Biochemist: The target is an NlpC/P60 family protein from Kocuria: MAGSAQSYKGSPYVWGGTTPGGWDCSGFTQYVYAQNGIDLPRTAAAQGAAGTPTSNPQPGDLVIQNGGGHVGIYLGNGQMISALNPGQGTQVHPVSAMSVDYYATFA

The starting binder is an antibody Fv: VH: EVQLVQSGGGLVQPGRSLRLSCTASGFTFRDGDMSWVRQAPGKGLEWVGFIETSIYGATTEYAASVKGRFTISRDDSKSIAYLQMNSLKTEDTAVYYCTRFENSVTYWGQGTLVTVSS VL: DVVMTQSPLSLPVTPGEPASISCRSSQSLLHVSGINVLDWYLQKPGQSPQLLIYLASNRFSGVPDRFSGSGSGTDFTLKISRVEAEDVGVYYCMQNLDPVIYTFGPGTKVDIK

Structure prediction before any mutation:
């Protein structure tokens, strides 16, 4: 999960997209999780709701942010990868870059 | 060139069923979602429902006005999206468009008229 | 549910004159990524709808530069700097913050008077 997610650093952000040629935040997590046999719902909020909340996240768990409006993949050590916005694309960044609502695990 | 070519419309009595087809070409069909939008005569555009790419389980969602009566399906090997309309009502009379979302609702079929009348 | 409204619903125009169409949503369309998820479509008489403007202000490929979109949050505007005869039809705004669920405005009929 976490290792394969990092291979997509630099992929462009496209609203409503779900493939490496262009995706939004929840389309990115959908793609990575589908590669690992897990079908996530389409929206960031629904993805968080489908998982189990955890206060002790592991690499590969989802990070739900900004009132359920953003989602990415935890990498450990306070870092995550997410599809941010059209200007930045898919980047590795600290979880502290945005307000964390909670972490969700599918383990 | 991207094309969405529709078929299967017509005149049907209330309570009956009809299936619409939408054949896609010019893009990789299985990689994206397909949707249906309808327009009653002289009225505006109304979203009917969608089917997600098979990559994410081909899940569906429907407008409340058609939920339980309409079913969207896809055949990726033939690049066809279907709209199965059961228990048709006179209120379902409309031109039906299949659509493909890419960044926006970029591609529209030519439209298929369905008339539900006794 | 998101409610979309448009003003005016009917807009008679003289060729060469500007036109302006307003769209309002019951909820903010400003996504946390900083984009406004609001599109504009034109349906010419007897045709399928066609995309004009996506994400509030981006002209779709091949759309003349006399069309422009603006706005943020709940209030959006489509402007035509000089209306041409081919611009006749019904203009719809549409939101898709849930990217697979579309909500269209009621439409604005632009017609030559």
């Amino acid at each position: 999960m976490a290792g394969s997610a990092q291979s997509y650093k630099g992929s462009p952000y496209v609203w409503g997209g779900t493939t490496p040629g262009g995706w939004d935040c929840s389309g990115f997590t959908q793609y990575v999780y589908a590669q690992n046999g897990i079908d996530l719902p389409r929206t960031a909020a629904a993805q968080g709701a489908a998982g189990t909340p955890t206060s002790n996240p592991q690499p590969g768990d989802l990070v739900i942010q900004n009132g359920g409006g953003h989602v990415g993949i935890y990498l450990g050590n306070g870092q995550m990868i997410s599809a941010l916005n059209p200007g930045q694309g898919t980047q590795v960044h600290p979880v502290s870059a945005m307000s964390v609502d909670y972490y969700a695990t599918f383990a | 060139e991207v094309q969405l070519v529709q078929s299967g419309g017509g005149l049907v009595q209330p309570g009956r069923s009809l299936r619409l087809s939408c054949t896609a070409s010019g893009f990789t069909f299985r990689d994206g979602d397909m949707s249906w939008v309808r327009q009653a005569p002289g009225k505006g555009l109304e979203w009917v429902g969608f089917i997600e790419t098979s990559i994410y389980g081909a899940t569906t969602e429907y407008a409340a006005s058609v939920k339980g009566r309409f079913t969207i399906s896809r055949d990726d090997s033939k690049s066809i999206a279907y709209l199965q309309m059961n228990s048709l009502k006179t209120e379902d009379t409309a031109v039906y468009y299949c659509t493909r979302f890419e960044n926006s609702v970029t591609y529209w079929g030519q439209g298929t008229l369905v008339t539900v009348s006794s | 549910d998101v409610v979309m409204t448009q003003s005016p619903l009917s807009l008679p125009v003289t060729p060469g004159e500007p036109a302006s169409i307003s769209c309002r949503s019951s909820q903010s369309l400003l996504h946390v990524s900083g984009i406004n998820v609001l599109d504009w479509y034109l349906q010419k008489p007897g045709q399928s709808p066609q995309l004009l403007i996506y994400l509030a202000s981006n002209r779709f490929s091949g759309v003349p530069d006399r069309f422009s979109g603006s706005g943020s949050g709940t209030d959006f505007t489509l402007k035509i700097s000089r209306v041409e005869a081919e611009d006749v039809g019904v203009y719809y705004c549409m939101q898709n913050l849930d990217p697979v669920i579309y909500t269209f405005g009621p439409g604005t009929k632009v017609d030559i008077k």

Where do they meet?

Structural biologist: All structures and binding effects here are computed predictions, not laboratory measurements. Numbering is sequential along the heavy chain (HC), light chain (LC) and target. The site is mostly loops. LC His31, Ile35, Val37, Leu55 and Pro99 surround target Trp15, while HC Glu52 and Tyr56 reach target Gln30 on a helix.

Biochemist: Is the first step, HC D31L and F101L with LC I35D, a predicted improvement?

Structural biologist: No, a large setback, with no reliable pose. LC Ile35 lay against target Trp15 and Pro86, where a charge may be unwelcome, but no mutation is isolated.

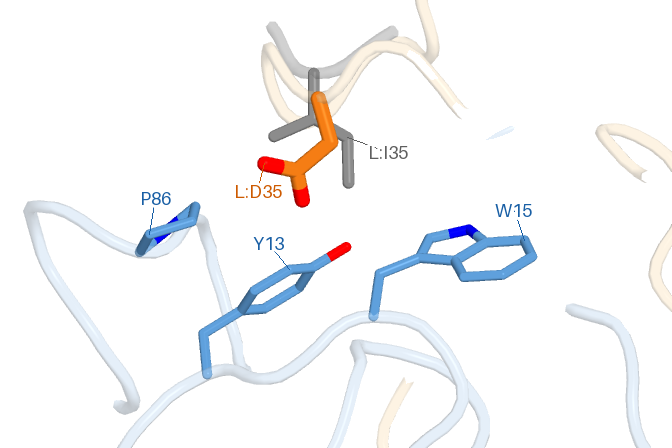
LC I35D, with the old side chain gray, the new one orange, and target Tyr13, Trp15 and Pro86 blue. These views use one predicted model apiece and draw its polar contacts as dashes; some don't hold up in repeat predictions, and the text doesn't count them.

Biochemist: Could HC E52D and F101Y cost the binder some grip?

Structural biologist: No, the predicted grip tightens, making this the running best. The shorter HC Asp52 keeps the hydrogen bond to target Gln30. HC Tyr101 meets target Trp15 as well as Gly16, and HC Ser104 gains a hydrogen bond to that tryptophan's backbone. Enclosing it more fully may help.

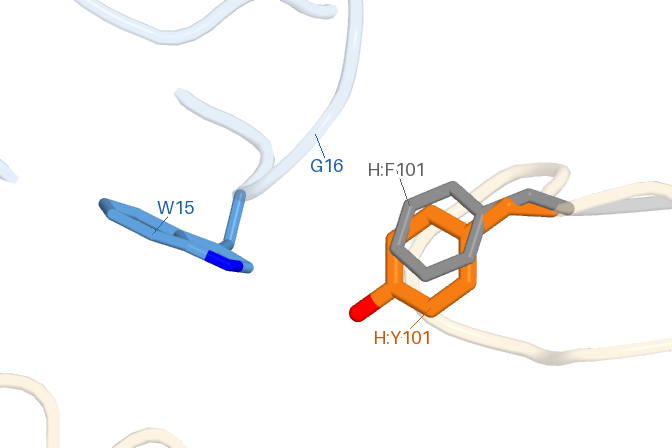
HC F101Y with target Trp15 and Gly16.

Biochemist: Do HC Y101T and N103L improve or worsen binding?

Structural biologist: They greatly worsen predicted binding, leaving the pose uncertain. HC Asn103 only grazed target Val14; losing the HC Tyr101 ring from target Trp15 is one plausible cause.

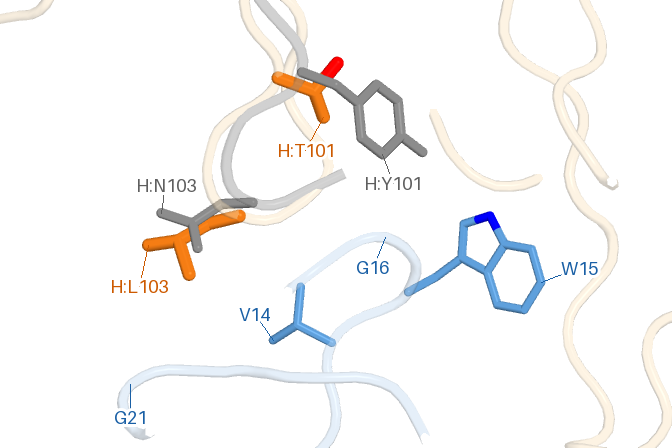
HC Y101T and N103L with target Val14, Trp15 and Gly16.

Biochemist: Are HC G57R and Y101W with LC D98Y expected to beat the running best?

Structural biologist: No, they fall far behind, without a dependable pose. All add bulk, near target Asp39, Trp15 and Thr43 respectively, so crowding is possible.

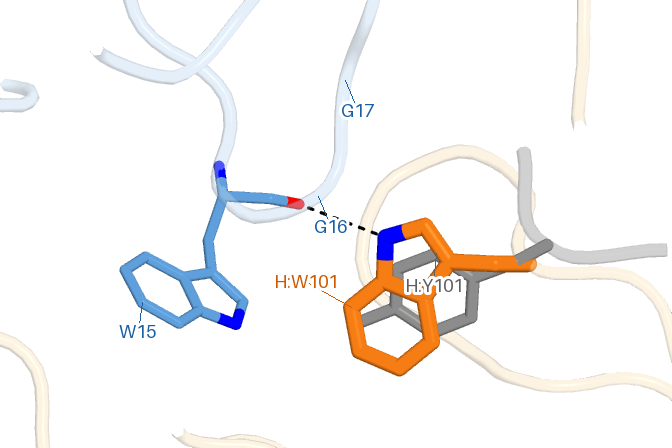
HC Y101W with target Trp15, Gly16 and Gly17.

Biochemist: Could HC Y56L with LC I35M and D98T loosen the grip?

Structural biologist: Yes, sharply, in the prediction. HC Tyr56 covered target Thr18, Gln30, Tyr31 and Ala34; LC Ile35 met target Trp15, and LC Asp98 target Thr43. Their replacements cannot be placed reliably, so the cause stays open.

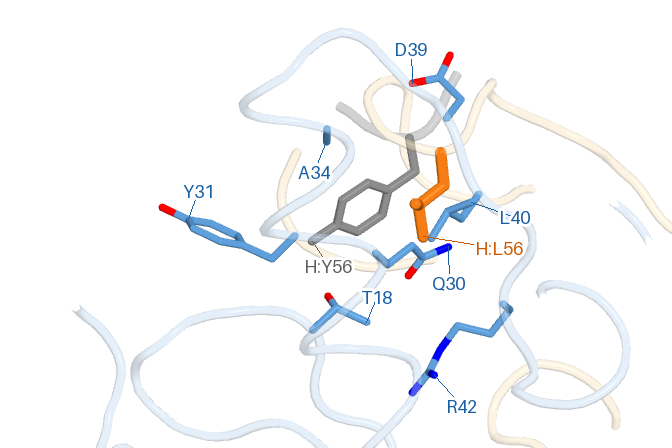
HC Y56L laid onto the earlier pose, with target Thr18, Gln30, Tyr31 and Ala34.

Biochemist: Does HC N103G with LC S33F and L97F help or hurt?

Structural biologist: It hurts predicted binding badly. LC Phe33 reaches target His70 and Leu84 but sacrifices serine's hydrogen bond to target Tyr13. HC Gly103 and LC Phe97 merely brush target Trp15, which loses its contacts with HC Ser104 and LC Ile35. The new packing apparently cannot compensate.

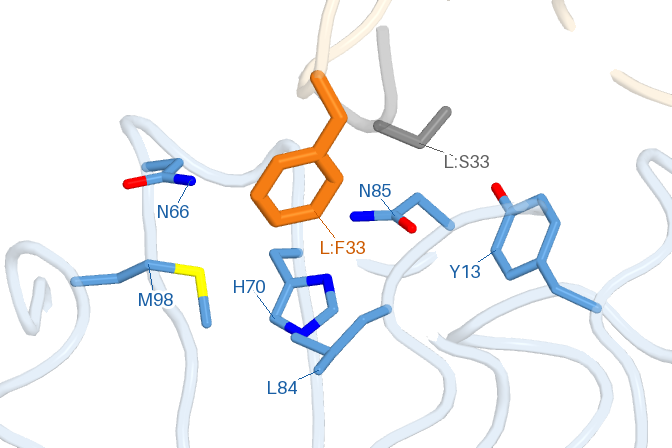
LC S33F with target Tyr13, His70, Leu84 and Asn85.

Biochemist: Would HC D33F, I55G and Y56F be a predicted improvement?

Structural biologist: Yes, and they carry forward. HC Phe56 keeps tyrosine's packing without its hydrogen bond to the target Thr18 backbone. HC Phe33 and Gly55 hardly reach the target, so the contacts do not explain the gain.

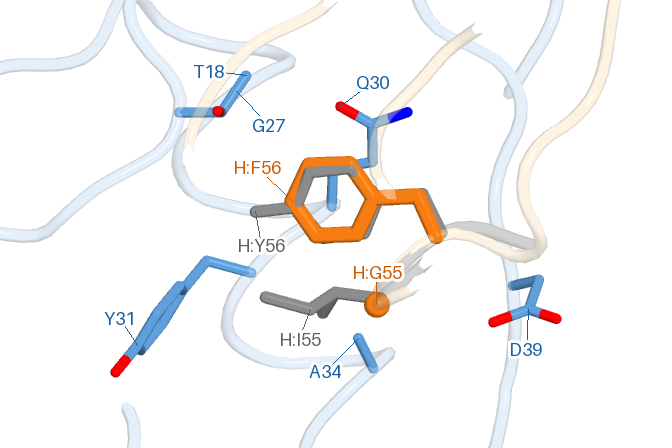
HC Y56F and I55G with target Thr18, Gln30, Ala34 and Asp39.

Biochemist: Might HC Y101W with LC V32Q and D98Q weaken the hold?

Structural biologist: Yes, the modelled hold is far weaker, with no settled pose. LC Val32 rested against target Asn66 and Gly69, and LC Asp98 against target Thr43. Tryptophan may be oversized beside target Trp15, though both steps introducing it also replace LC Asp98.

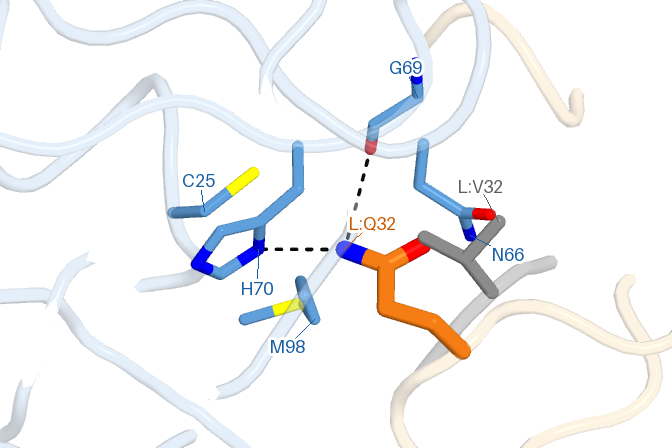
LC V32Q with target Asn66, Gly69 and His70.

Biochemist: Which way do HC D31P, F56Y and Y101V move binding?

Structural biologist: Predicted binding worsens. The pose shifts: HC Tyr56 moves to target Ile38, Ala50 and Phe106, and the HC Pro31 backbone bonds to target Gln30. The small HC Val101 no longer reaches target Trp15, which may outweigh those additions.

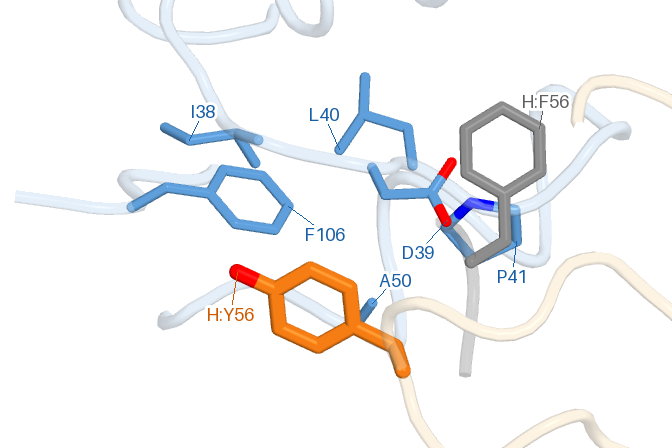
HC F56Y, with the old binder laid onto the new pose, and target Ile38, Ala50 and Phe106.

Biochemist: Is HC F33R with LC V37L predicted to surpass the running best?

Structural biologist: No, it does much worse, and its placement is unclear. Arginine adds charge where HC Phe33 skimmed target Gly16, and leucine might crowd target Trp15, which LC Val37 touched.

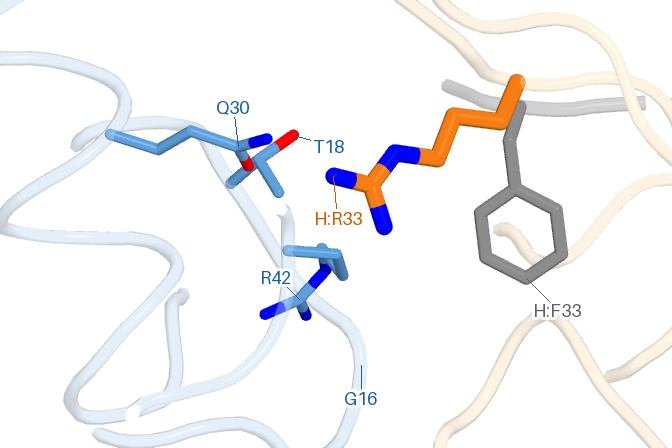
HC F33R laid onto the earlier pose, with target Gly16 and Arg42.

Biochemist: Could HC D31N and F56Y with LC P99L cost some grip?

Structural biologist: No, the computed grip tightens, giving a new running best. The pose shifts, seating HC Tyr56 against target Ile38, Asp39, Pro41, Ala50 and Phe106. HC Asp52 trades target Gln30 for the target Arg42 backbone, while the HC Asn31 backbone takes over that glutamine. HC Phe33 meets target Arg42, and LC Leu99 spans target Trp15, Arg42 and Thr43. Unlike the earlier shift, this one retains HC Tyr101, which may explain the difference.

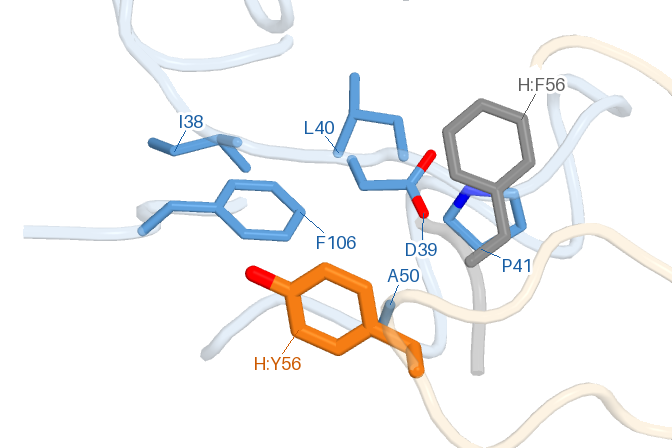
HC F56Y, with the old binder laid onto the new pose, and target Ile38, Pro41 and Phe106.

Biochemist: Do HC E102M and S104T strengthen or weaken binding?

Structural biologist: Neither; the prediction looks neutral, so the running best stands. HC position 102 remains peripheral. HC Thr104 keeps the backbone-to-backbone bond with target Trp15, exchanging serine's side-chain bond for packing.

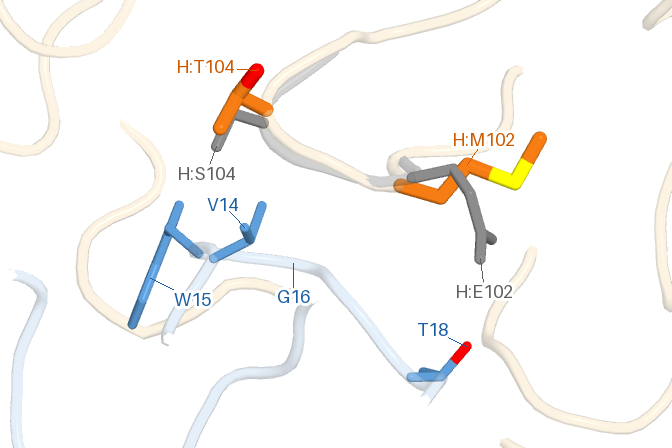
HC S104T and E102M with target Trp15, Gly16 and Thr18.

Biochemist: Should we expect an improvement from HC N103L with LC L55V?

Structural biologist: No, a large predicted decline. LC Val55 still touches target Trp15, but HC Leu103 loses the backbone bond to target Gly16. HC Tyr101 packing and HC Ser104 bonds to target Trp15 also disappear, suggesting a disturbed HC loop.

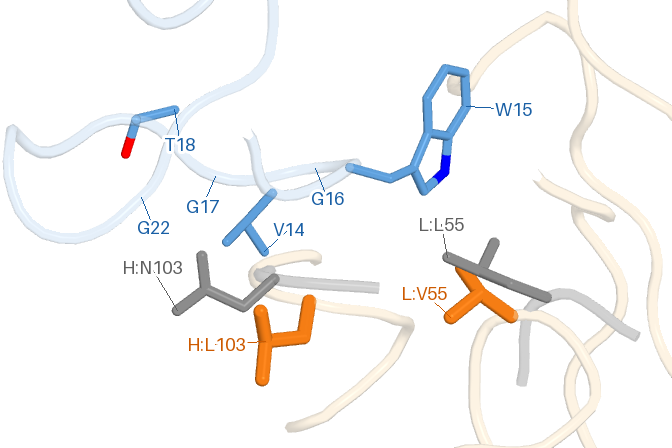
HC N103L and LC L55V with target Val14, Trp15 and Gly16.

Biochemist: Could HC Y56L with LC S33K loosen the hold?

Structural biologist: Yes, the predicted hold loosens greatly. HC Leu56 gives up target Ile38, Pro41 and Ala50. LC Lys33 adds hydrogen bonds to target His70 and the Leu84 backbone, but burying its charge may be costly.

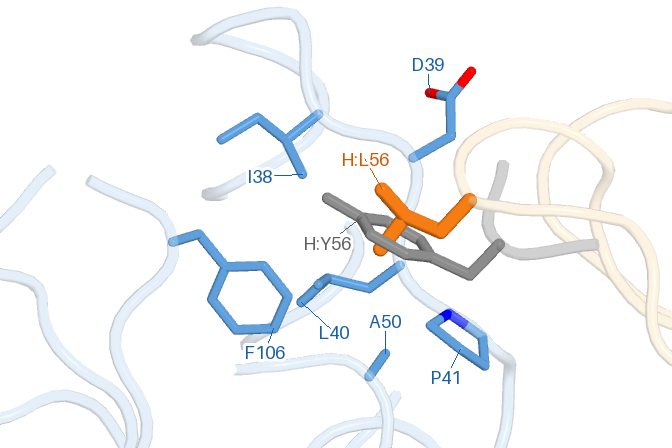
HC Y56L with target Asp39, Leu40 and Phe106.

Biochemist: Do HC F33S and Y101D with LC L99K improve or worsen binding?

Structural biologist: They worsen modelled binding severely. HC Ser33 and Asp101 abandon the ring contacts with target Arg42 and Trp15, respectively. LC Lys99 forms a salt bridge with target Asp24, but nearby target Arg42 probably repels it.

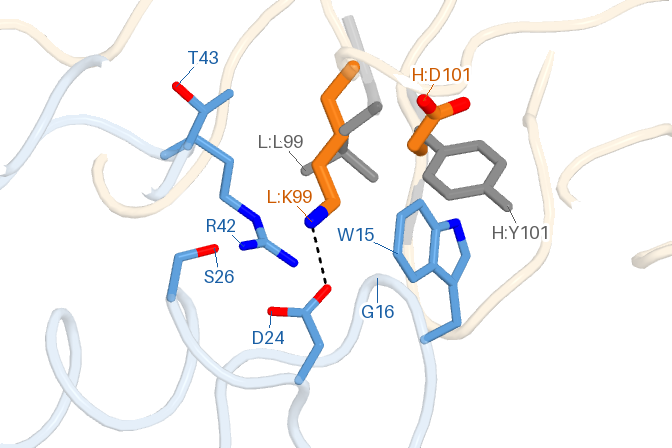
LC L99K and HC Y101D with target Trp15, Asp24 and Arg42.

Biochemist: Are HC Y56I and N103S predicted to improve on the running best?

Structural biologist: No, they are roughly equal and are not kept. HC Ile56 replaces ring packing with a backbone bond to target Asp39, so that ring appears dispensable. HC Ser103 loses target Val14 but preserves the backbone bond to target Gly16.

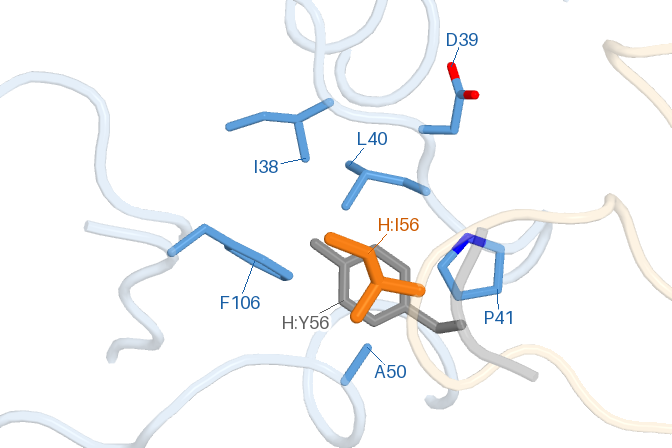
HC Y56I with target Ile38, Asp39 and Pro41.

Biochemist: Which design is best overall?

Structural biologist: The one carrying HC D31N, D33F, E52D, I55G and F101Y with LC P99L. It has a confidently modelled interface and is predicted to bind far better than the start: VH: EVQLVQSGGGLVQPGRSLRLSCTASGFTFRNGFMSWVRQAPGKGLEWVGFIDTSGYGATTEYAASVKGRFTISRDDSKSIAYLQMNSLKTEDTAVYYCTRYENSVTYWGQGTLVTVSS VL: DVVMTQSPLSLPVTPGEPASISCRSSQSLLHVSGINVLDWYLQKPGQSPQLLIYLASNRFSGVPDRFSGSGSGTDFTLKISRVEAEDVGVYYCMQNLDLVIYTFGPGTKVDIK

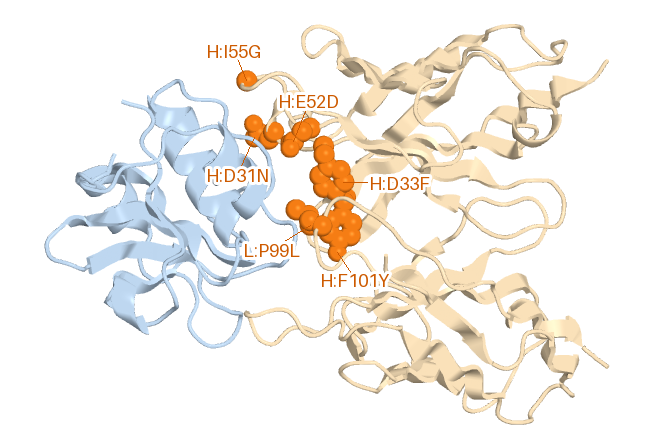
The final complex, with the target pale blue, the binder pale orange and side chains differing from the start as orange spheres.

Biochemist: What does this target want from a binder?

Structural biologist: The predictions favor enclosing target Trp15 with HC Tyr101 and LC His31, Val37, Leu55 and Leu99. Small polar residues suit HC positions 103 and 104, pairing with the target backbone at Gly16 and Trp15. Along target Asp39 to Arg42, the favored design offers a salt bridge from HC Arg30, hydrogen bonds from HC Asp52, Thr53 and Gly55, and packing from HC Phe33 and Tyr56, though isoleucine seems tolerated at the latter.

They disfavor threonine, valine, aspartate, leucine or tryptophan at HC position 101, leucine or glycine at HC 103, bulk at LC 33, and charge at LC 35 or 99. Every step combines mutations, so these individual preferences remain inferences.